# Tuning an antibody against a cichlid V-set domain

Our target is an immunoglobulin V-set domain-containing protein from the Haplochromini, a group of cichlid fishes. The site is built mostly from loops and neighbouring strands, and it mixes aromatic side chains, charged groups and exposed backbone.

Here is the target: MQLFVLRCVTSAVGVIHVTGYVGSIVKVSCSYDEGYESYEKYLCKNNCGGSDVLITTSESWKNKYRINDDKTARIFTTTISDLHSEDAGKYWCGVTITGKDIYTEVELKLVPGKQGLPKNEL

And here is our starting binder, an antibody Fv: VH: QVQLVQSGAEVKKPGASVKVSCKASGYTDGLHKDEWVRQAPRQGLEWMGEISSLSNITRLNQKFKDRVTMTRDTSTSTVYMELSSLRSEDTAVYYCARRNAMSDETYWGQGTLVTVSS VL: DIVMTQTPLSLSVTPGQPASISCRSSQSLLFSDGYTWFYWYLHKPGQPPQLLIYEVSNRASGVPDRFSGSGSGTDFTLKISRVEAEDVGVYYCMQYHNDQGTFGGGTKVEIK

A model of the two together, with the target as the first chain:
């Protein structure tokens, strides 16, 4: 099994798979290498079109998205609340650098909600 | 298709500033970087820097860092490069380019001749 | 800063014959996972530059397969398997590293 290295990919090397429940919350966590702590990070959907940028680390909260960059662990996490079926699909975690960005493909799969589950368990 | 149209040629005196514009038209979906590259007469290409569509973050060639400013006006789909404290060696054709932040798709402007002479 | 040195400075090629251009960086462009932000451009008279090869060896969209790139670390090569008249121009290597971009000095390719 090859090690997944997020920092140097110019296209996704390995896909992050995340499962969420309709009506609930999911967290998408993406790691980055040392040296990119001060760089802007983002989550976008589909092909990262202009309207597909969901949130950046310059914003703590936007619509149903929240983003946090833990610079000690070098992991940034986007929280997506109130999941609907149309939220399923392809996403990209990105770090903006000179030239081509560093990015990782994320696949968000949604399953029907389980009654009684606390939102924070996802 | 995407088209980048730059402002016209300029003649400047040493010590002045020049601001070159690059207006994008057509469909320009996606996160992108707008880069500036110049070529002096009988010289090679020289990278001047870039500005990101994400948050106006700029990354500038250290050679020009104190003299170059790059800005965006999203309402007119226009990016600008301003070079201050002009010298005769700044005489060059200045190109803008738009690179998709996640692919190799790149579009170029037609170039703008800036002449610096006393 | 990284210096990019191209050889030869100019190249005169019989049509249909191969051409080879070398680019050497002053320090390794290899990242720990083997990726390298290294590019080849063609600048034809009267036109803006054109991206030929990205990430060392990948042809840009619309670039003929007679163009190929290779190399690693500090040494990179662009090959044109059969030079055609439209290939005339100045070829530049280029890299991004540590928030800086750098072009090589260029290699002029002509038909003899």
């Amino acid at each position: 099994m090859q090690l997944f290295v997020l920092r140097c990919v110019t296209s996704a090397v390995g896909v992050i798979h995340v499962t969420g429940y309709v009506g609930s919350i999911v967290k998408v966590s993406c790691s980055y290498d040392e040296g990119y702590e001060s760089y802007e990070k983002y989550l976008c959907k589909n092909n990262c079109g202009g309207s597909d940028v969901l949130i950046t680390t310059s914003e703590s909260w936007k619509n149903k998205y929240r983003i946090n960059d833990d610079k000690t662990a070098r992991i940034f996490t986007t929280t997506i609340s109130d999941l609907h079926s149309e939220d399923a699909g392809k996403y990209w975690c990105g770090v903006t650098i000179t030239g081509k960005d560093i990015y990782t493909e994320v696949e968000l799969k949604l399953v029907p909600g389980k009654q009684g589950l606390p939102k924070n368990e996802l | 298709q995407v088209q980048l149209v730059q402002s016209g040629a300029e003649v400047k005196k040493p010590g002045a500033s020049v601001k070159v514009s690059c207006k994008a038209s057509g469909y320009t979906d996606g996160l992108h970087k707008d880069e500036w590259v110049r070529q002096a007469p009988r010289q090679g290409l020289e990278w001047m820097g870039e500005i990101s569509s994400l948050s106006n973050i700029t990354r500038l060639n250290q050679k020009f860092k104190d003299r170059v400013t790059m800005t965006r006006d999203t309402s007119t789909s226009t990016v600008y490069m301003e070079l201050s404290s002009l010298r005769s060696e700044d005489t060059a054709v200045y190109y803008c380019a738009r690179r998709n932040a996640m692919s190799d798709e790149t579009y170029w402007g037609q170039g703008t001749l800036v002449t610096v002479s006393s | 800063d990284i210096v990019m040195t191209q050889t030869p400075l100019s190249l005169s090629v019989t049509p249909g014959q191969p051409a080879s251009i070398s680019c050497r960086s002053s320090q390794s462009l290899l990242f720990s996972d083997g990726y390298t932000w290294f590019y080849w451009y063609l600048h034809k008279p009267g036109q803006p530059p054109q991206l030929l090869i990205y990430e060392v060896s990948n042809r840009a969209s619309g670039v003929p397969d007679r163009f190929s790139g290779s190399g690693s670390g500090t040494d990179f090569t662009l090959k044109i398997s059969r030079v055609e008249a439209e290939d005339v121009g100045v070829y530049y290597c280029m890299q991004y590293h540590n928030d800086q971009g750098t072009f090589g000095g260029g290699t002029k390719v002509e038909i003899k």

Every structure and outcome I describe is a computational prediction, and none comes from an assay. I mark binder residues HC or LC, for heavy or light chain, and residues without that mark belong to the target. Numbering runs sequentially along each chain.

At the start, both chains gather around the target loop from Thr96 to Asp101, while the heavy chain also reaches Tyr42, Cys48 and Trp92. Each variant is made from the best design so far, which I call the baseline.

## HC L31K with LC F31I and D99S

For the variant with HC L31K, LC F31I and LC D99S, the predicted strength of binding shrinks sharply. In the baseline, HC Leu31 rests against target Tyr42 and Val53, LC Phe31 grazes Tyr36, and LC Asp99 hydrogen-bonds to Tyr39 and Thr98.

The variant cannot be placed reliably on the target, so we have no new contacts to read. Putting a charge on a hydrophobic patch and shortening a hydrogen-bonding side chain could both be costly. We keep the starting design.

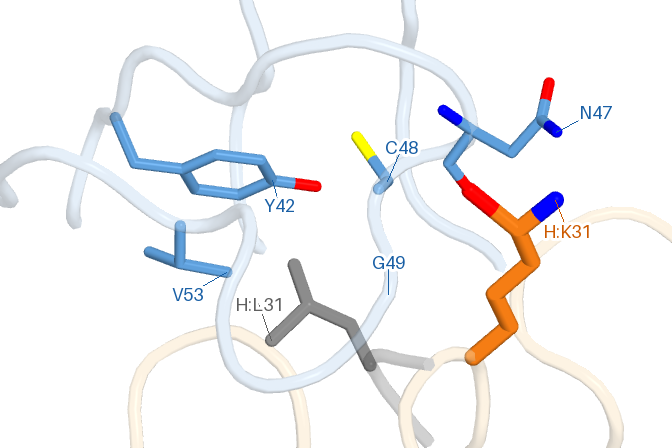
HC L31K beside target Tyr42, Cys48 and Val53, with the old side chain gray, the new one orange and the target's residues blue. The close-ups each come from a single predicted structure, whose polar contacts are dashed; the description keeps to bonds found in a majority of the models.

## LC F31L and D33N

Two changes are made in the first light-chain loop: LC F31L and D33N. The predicted outcome for binding is a large improvement. LC Leu31 brushes target Tyr36, as the phenylalanine does, and now Ile97 too. LC Asp33 lies against Cys8, whereas its replacement sits lightly by target Asp33 and Ile102.

Nearby, LC Ser32 settles against target Asp33, and LC Trp37 trades contact with Ile102 for a hydrogen bond to the Lys100 backbone. Removing a negative charge may let this loop approach an acidic spot, though this variant cannot separate the two changes. Both go forward.

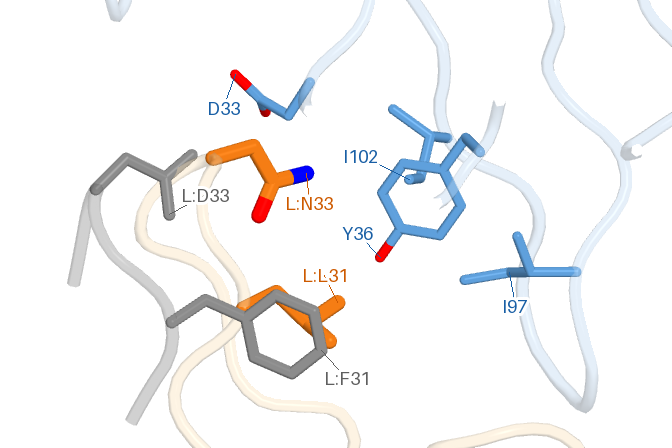
LC D33N and F31L near target Asp33, Tyr36, Ile97 and Ile102, with the old binder laid onto the new pose.

## LC Y35E, Y96L and Q100H

After LC Y35E, Y96L and Q100H, modelled binding is better than the baseline's. LC position 35 makes no lasting target contact before or after. In the third light-chain loop, LC Leu96 keeps the tyrosine's contact with Thr98 but gives up Gly99. LC His100 hydrogen-bonds through its backbone to Thr98, which the glutamine only skims.

LC Asn98 also gains a hydrogen bond to Tyr36, while LC Asp99 lets go of Tyr39. My inference is that the loop seats itself better around Thr98. All three changes join the baseline and share the credit.

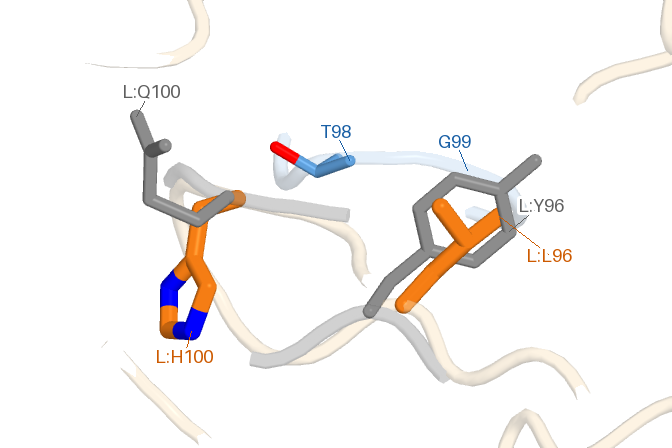
LC Y96L and Q100H with target Thr98 and Gly99.

## HC G30I and L31F

With HC G30I and L31F present, the binder's hold is expected to loosen. HC Gly30 lies lightly along target Cys48 to Gly50, and isoleucine finds nothing firmer there. HC Phe31 keeps the leucine's contact with Tyr42, but leaves Val53 and leans on Cys48 and Asp101.

Elsewhere, HC Lys33 stops pressing against Gly99. The added bulk may disturb how the first heavy-chain loop sits. Neither change is kept.

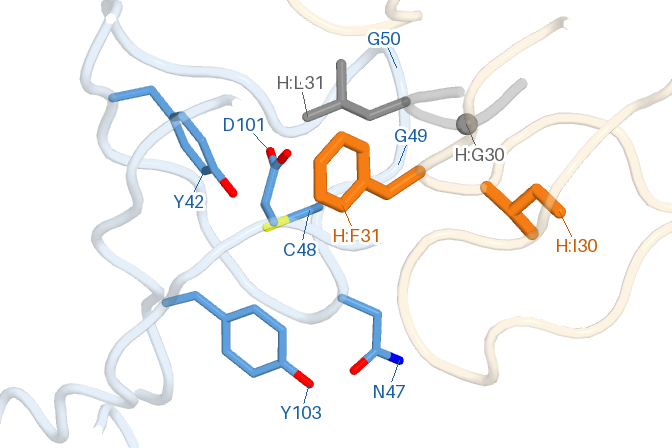
HC L31F and G30I with target Tyr42, Cys48, Gly49, Gly50 and Asp101.

## LC N33D

The LC N33D variant is one to drop, since it is predicted to bind worse. In the current baseline, LC Asn33 rests on target Ile102. The restored aspartate only grazes Ile102 and target Asp33. LC Leu31 also loses its packing against Ile97, and LC Asn98 its hydrogen bond to Tyr36.

Here we have one half of the earlier pair isolated. The two side chains are nearly the same size, so repulsion from the target's aspartate is a plausible explanation. The asparagine stays.

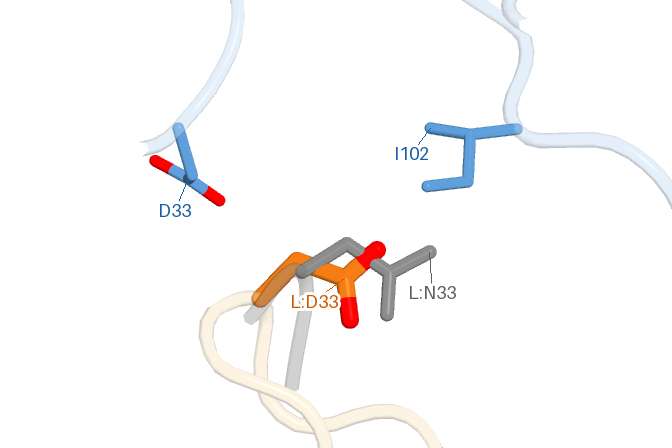
LC N33D near target Asp33 and Ile102, with the old binder laid onto the new pose.

## HC S55K

I'd call HC S55K a winner for predicted binding. In the second heavy-chain loop, the serine hydrogen-bonds to target Glu40. Lysine gives that up, lies along Thr56 and forms a salt bridge with Glu59. Next door, HC Leu54 exchanges contact with Val53 for Thr96.

Lysine seems to suit this spot because its long hydrocarbon stem can pack while its charged tip reaches an acid. We carry it forward.

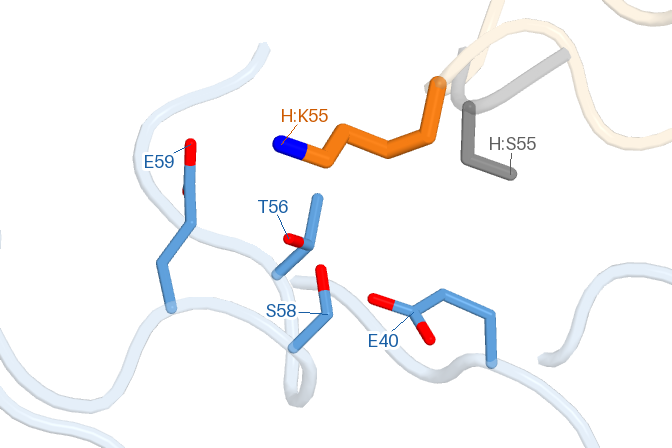
HC S55K with target Glu40, Thr56, Ser58 and Glu59.

## HC K55L and M102V with LC N33S

For the variant with HC K55L, HC M102V and LC N33S, computed binding strength shrinks. HC Leu55 touches Glu40 but cannot make the salt bridge to Glu59. HC Val102 retains the methionine's contacts with Cys48 and Tyr103, yet falls short of Asn47 and Trp92. LC Ser33 loses what is, in this baseline, only a faint contact with Ile102.

Each change gives something up, so I can't single one out. The baseline stands.

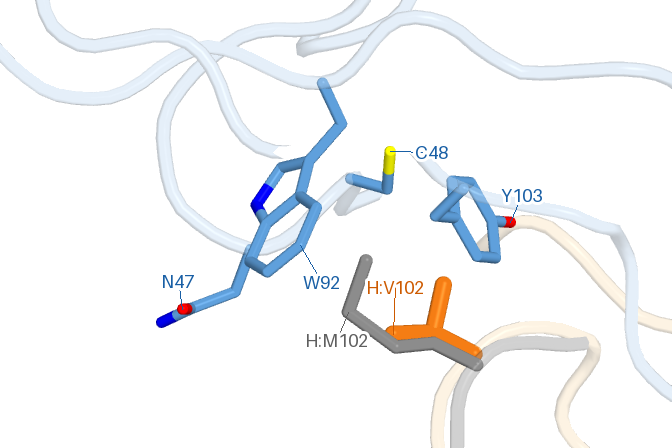
HC M102V with target Asn47, Cys48, Trp92 and Tyr103.

## HC L31W with LC L96Y

Now each chain takes a change: HC L31W and LC L96Y. The predicted outcome is a steep decline in binding. HC Trp31 keeps the leucine's contacts, adds packing against Cys48 and hydrogen-bonds to Asp101. LC Tyr96 keeps Thr98 and regains Gly99.

Against that, HC Lys33 loses its packing on Gly99, and HC Met102 leaves Asn47. Crowding is possible, but the contacts don't explain so large a fall. Notice that a side chain can touch more of the target in a design that fares worse. We keep neither change.

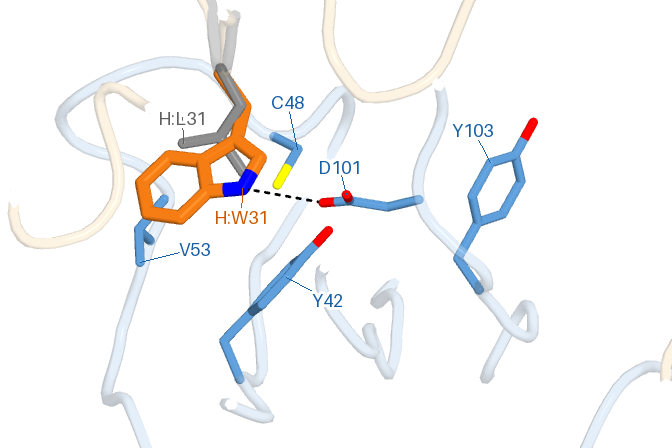
HC L31W with target Tyr42, Cys48, Val53 and Asp101.

## HC R59G

After HC R59G, predicted binding is far worse than the baseline's. The arginine stretches across target Tyr39, Ile97 and Thr98 and hydrogen-bonds to the Thr96 backbone. Glycine manages only a glancing contact with Thr98.

The salt bridge from HC Lys55 to Glu59 disappears too, suggesting that the arginine also helps position its own loop. It stays.

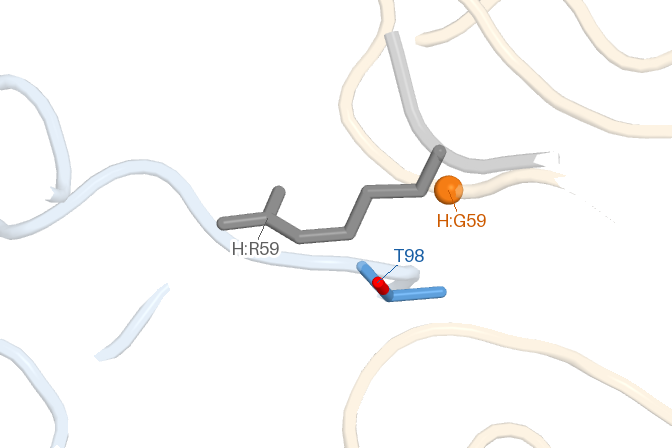
HC R59G beside target Thr98, with the old binder laid onto the new pose.

## HC K33S

With HC K33S in place, the modelled hold on the target loosens. The lysine hydrogen-bonds to the backbone of Ile97 and Gly99 and pairs with the charge of Asp101. Serine makes no stable contact, presumably because it is too short.

HC Trp47 also loses Thr98, and HC Glu50 loses its hydrogen bond to Gly99. The lysine appears to organize a wider network, and we retain it.

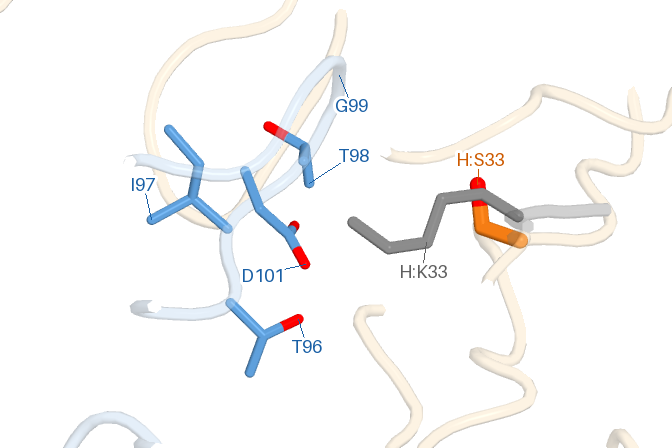
HC K33S with target Ile97, Thr98, Gly99 and Asp101.

## HC L31F and E50D

The variant with HC L31F and E50D is a drop, predicted to bind far worse. HC Phe31 again leaves Val53 for Cys48 and Asp101, and this time the backbone hydrogen bond with Cys48 goes. HC Glu50 lies against Thr98 and bonds to the Gly99 backbone, while aspartate hardly reaches Thr98.

Aspartate has the same charge but is one carbon shorter, so reach may matter here, although the phenylalanine confounds that reading.

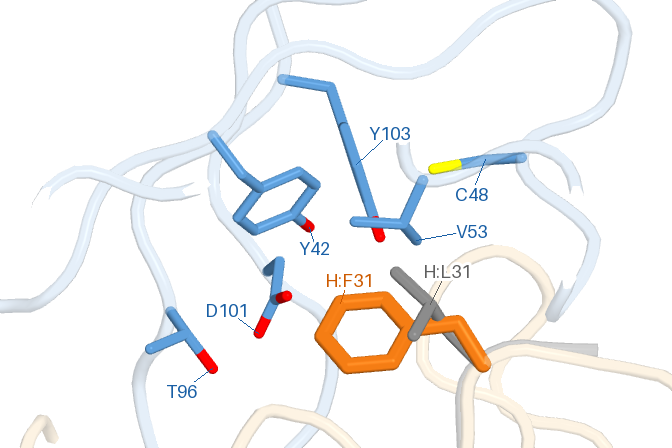
HC L31F with target Tyr42, Cys48, Val53, Thr96 and Asp101.

## HC L54Q

I'd call HC L54Q a loser for computed binding. Leucine nestles among target Tyr42, Thr56 and Thr96. Glutamine keeps Tyr42 and Thr56 but loses Thr96, and new contacts between HC Asp29 and Gly50 don't make up the difference.

An aromatic ring and threonine methyl groups probably suit a hydrocarbon better than a polar amide. The leucine remains.

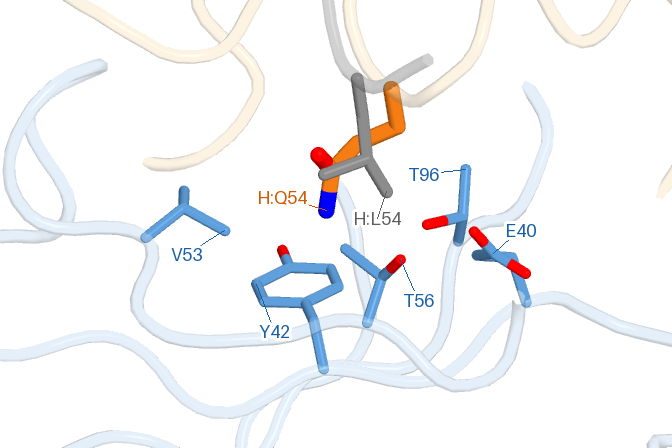
HC L54Q with target Tyr42, Thr56 and Thr96.

## HC L31F and R59K

For the variant with HC L31F and R59K, expected binding strength shrinks. HC Phe31 sits against Tyr42 and Cys48, without the leucine's Val53 contact or backbone hydrogen bond. HC Lys59 reproduces much of the arginine's work along Thr96 to Thr98, but misses Tyr39.

HC Ala101 also loses its backbone pairing with target Asp101. Either change could be responsible, and neither goes forward.

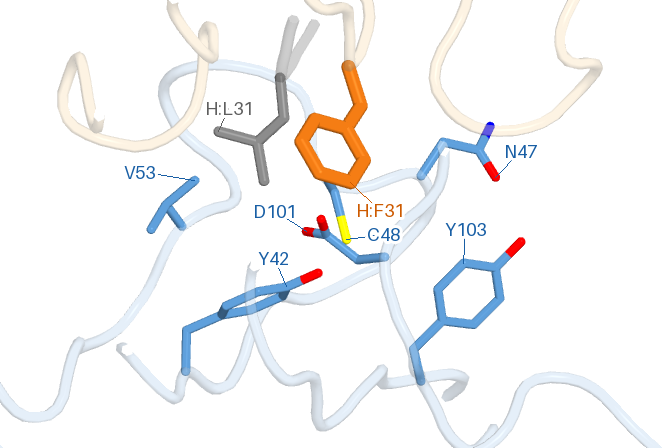
HC L31F with target Tyr42, Asn47, Cys48 and Val53.

## HC S52G

A single change is made: HC S52G. Predicted binding is essentially unchanged. The serine only brushes target Thr96, and glycine has no persistent contact, so there seems to be little to lose. With nothing gained, the baseline keeps its serine.

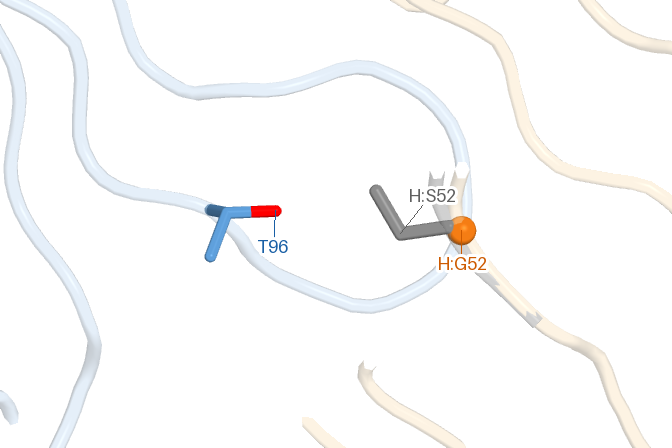
HC S52G beside target Thr96.

## The resulting design and what the target favors

The best design carries HC S55K with LC F31L, D33N, Y35E, Y96L and Q100H. It is predicted to bind far better than the starting antibody, and its interface is modelled with confidence.

Here is its sequence: VH: QVQLVQSGAEVKKPGASVKVSCKASGYTDGLHKDEWVRQAPRQGLEWMGEISSLKNITRLNQKFKDRVTMTRDTSTSTVYMELSSLRSEDTAVYYCARRNAMSDETYWGQGTLVTVSS VL: DIVMTQTPLSLSVTPGQPASISCRSSQSLLLSNGETWFYWYLHKPGQPPQLLIYEVSNRASGVPDRFSGSGSGTDFTLKISRVEAEDVGVYYCMQLHNDHGTFGGGTKVEIK

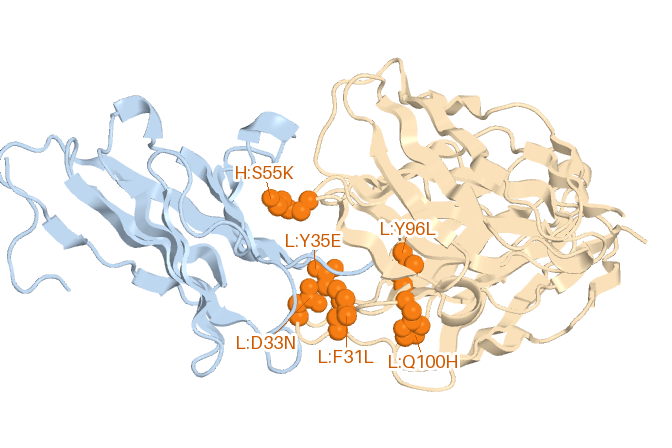
The whole final complex, with the target pale blue, the binder pale orange and the side chains that differ from the start as orange spheres.

So what does this target want? The predictions favor long polar side chains that reach the loop from Thr96 to Asp101. Single changes support HC Lys33 and HC Arg59, while the case for HC Glu50 is less direct. HC Trp47 and the third light-chain loop help enclose Thr98, and LC Trp37 and LC Glu55 meet Lys100.

Beside that loop, the models favor nonpolar, nonaromatic side chains: HC Leu54 and HC Leu31 at Tyr42, and HC Met102 reaching Trp92. Only HC Leu54 is tested alone, although every variant that replaces HC Leu31 fares worse. At the acidic edges, they favor lysine at HC 55, facing Glu59, and neutral asparagine at LC 33, near target Asp33.

The predictions argue against shortening the side chains that grip the central loop, making HC 54 polar, or putting an acid at LC 33. More tentatively, they also argue against charge or aromatic bulk at HC 31.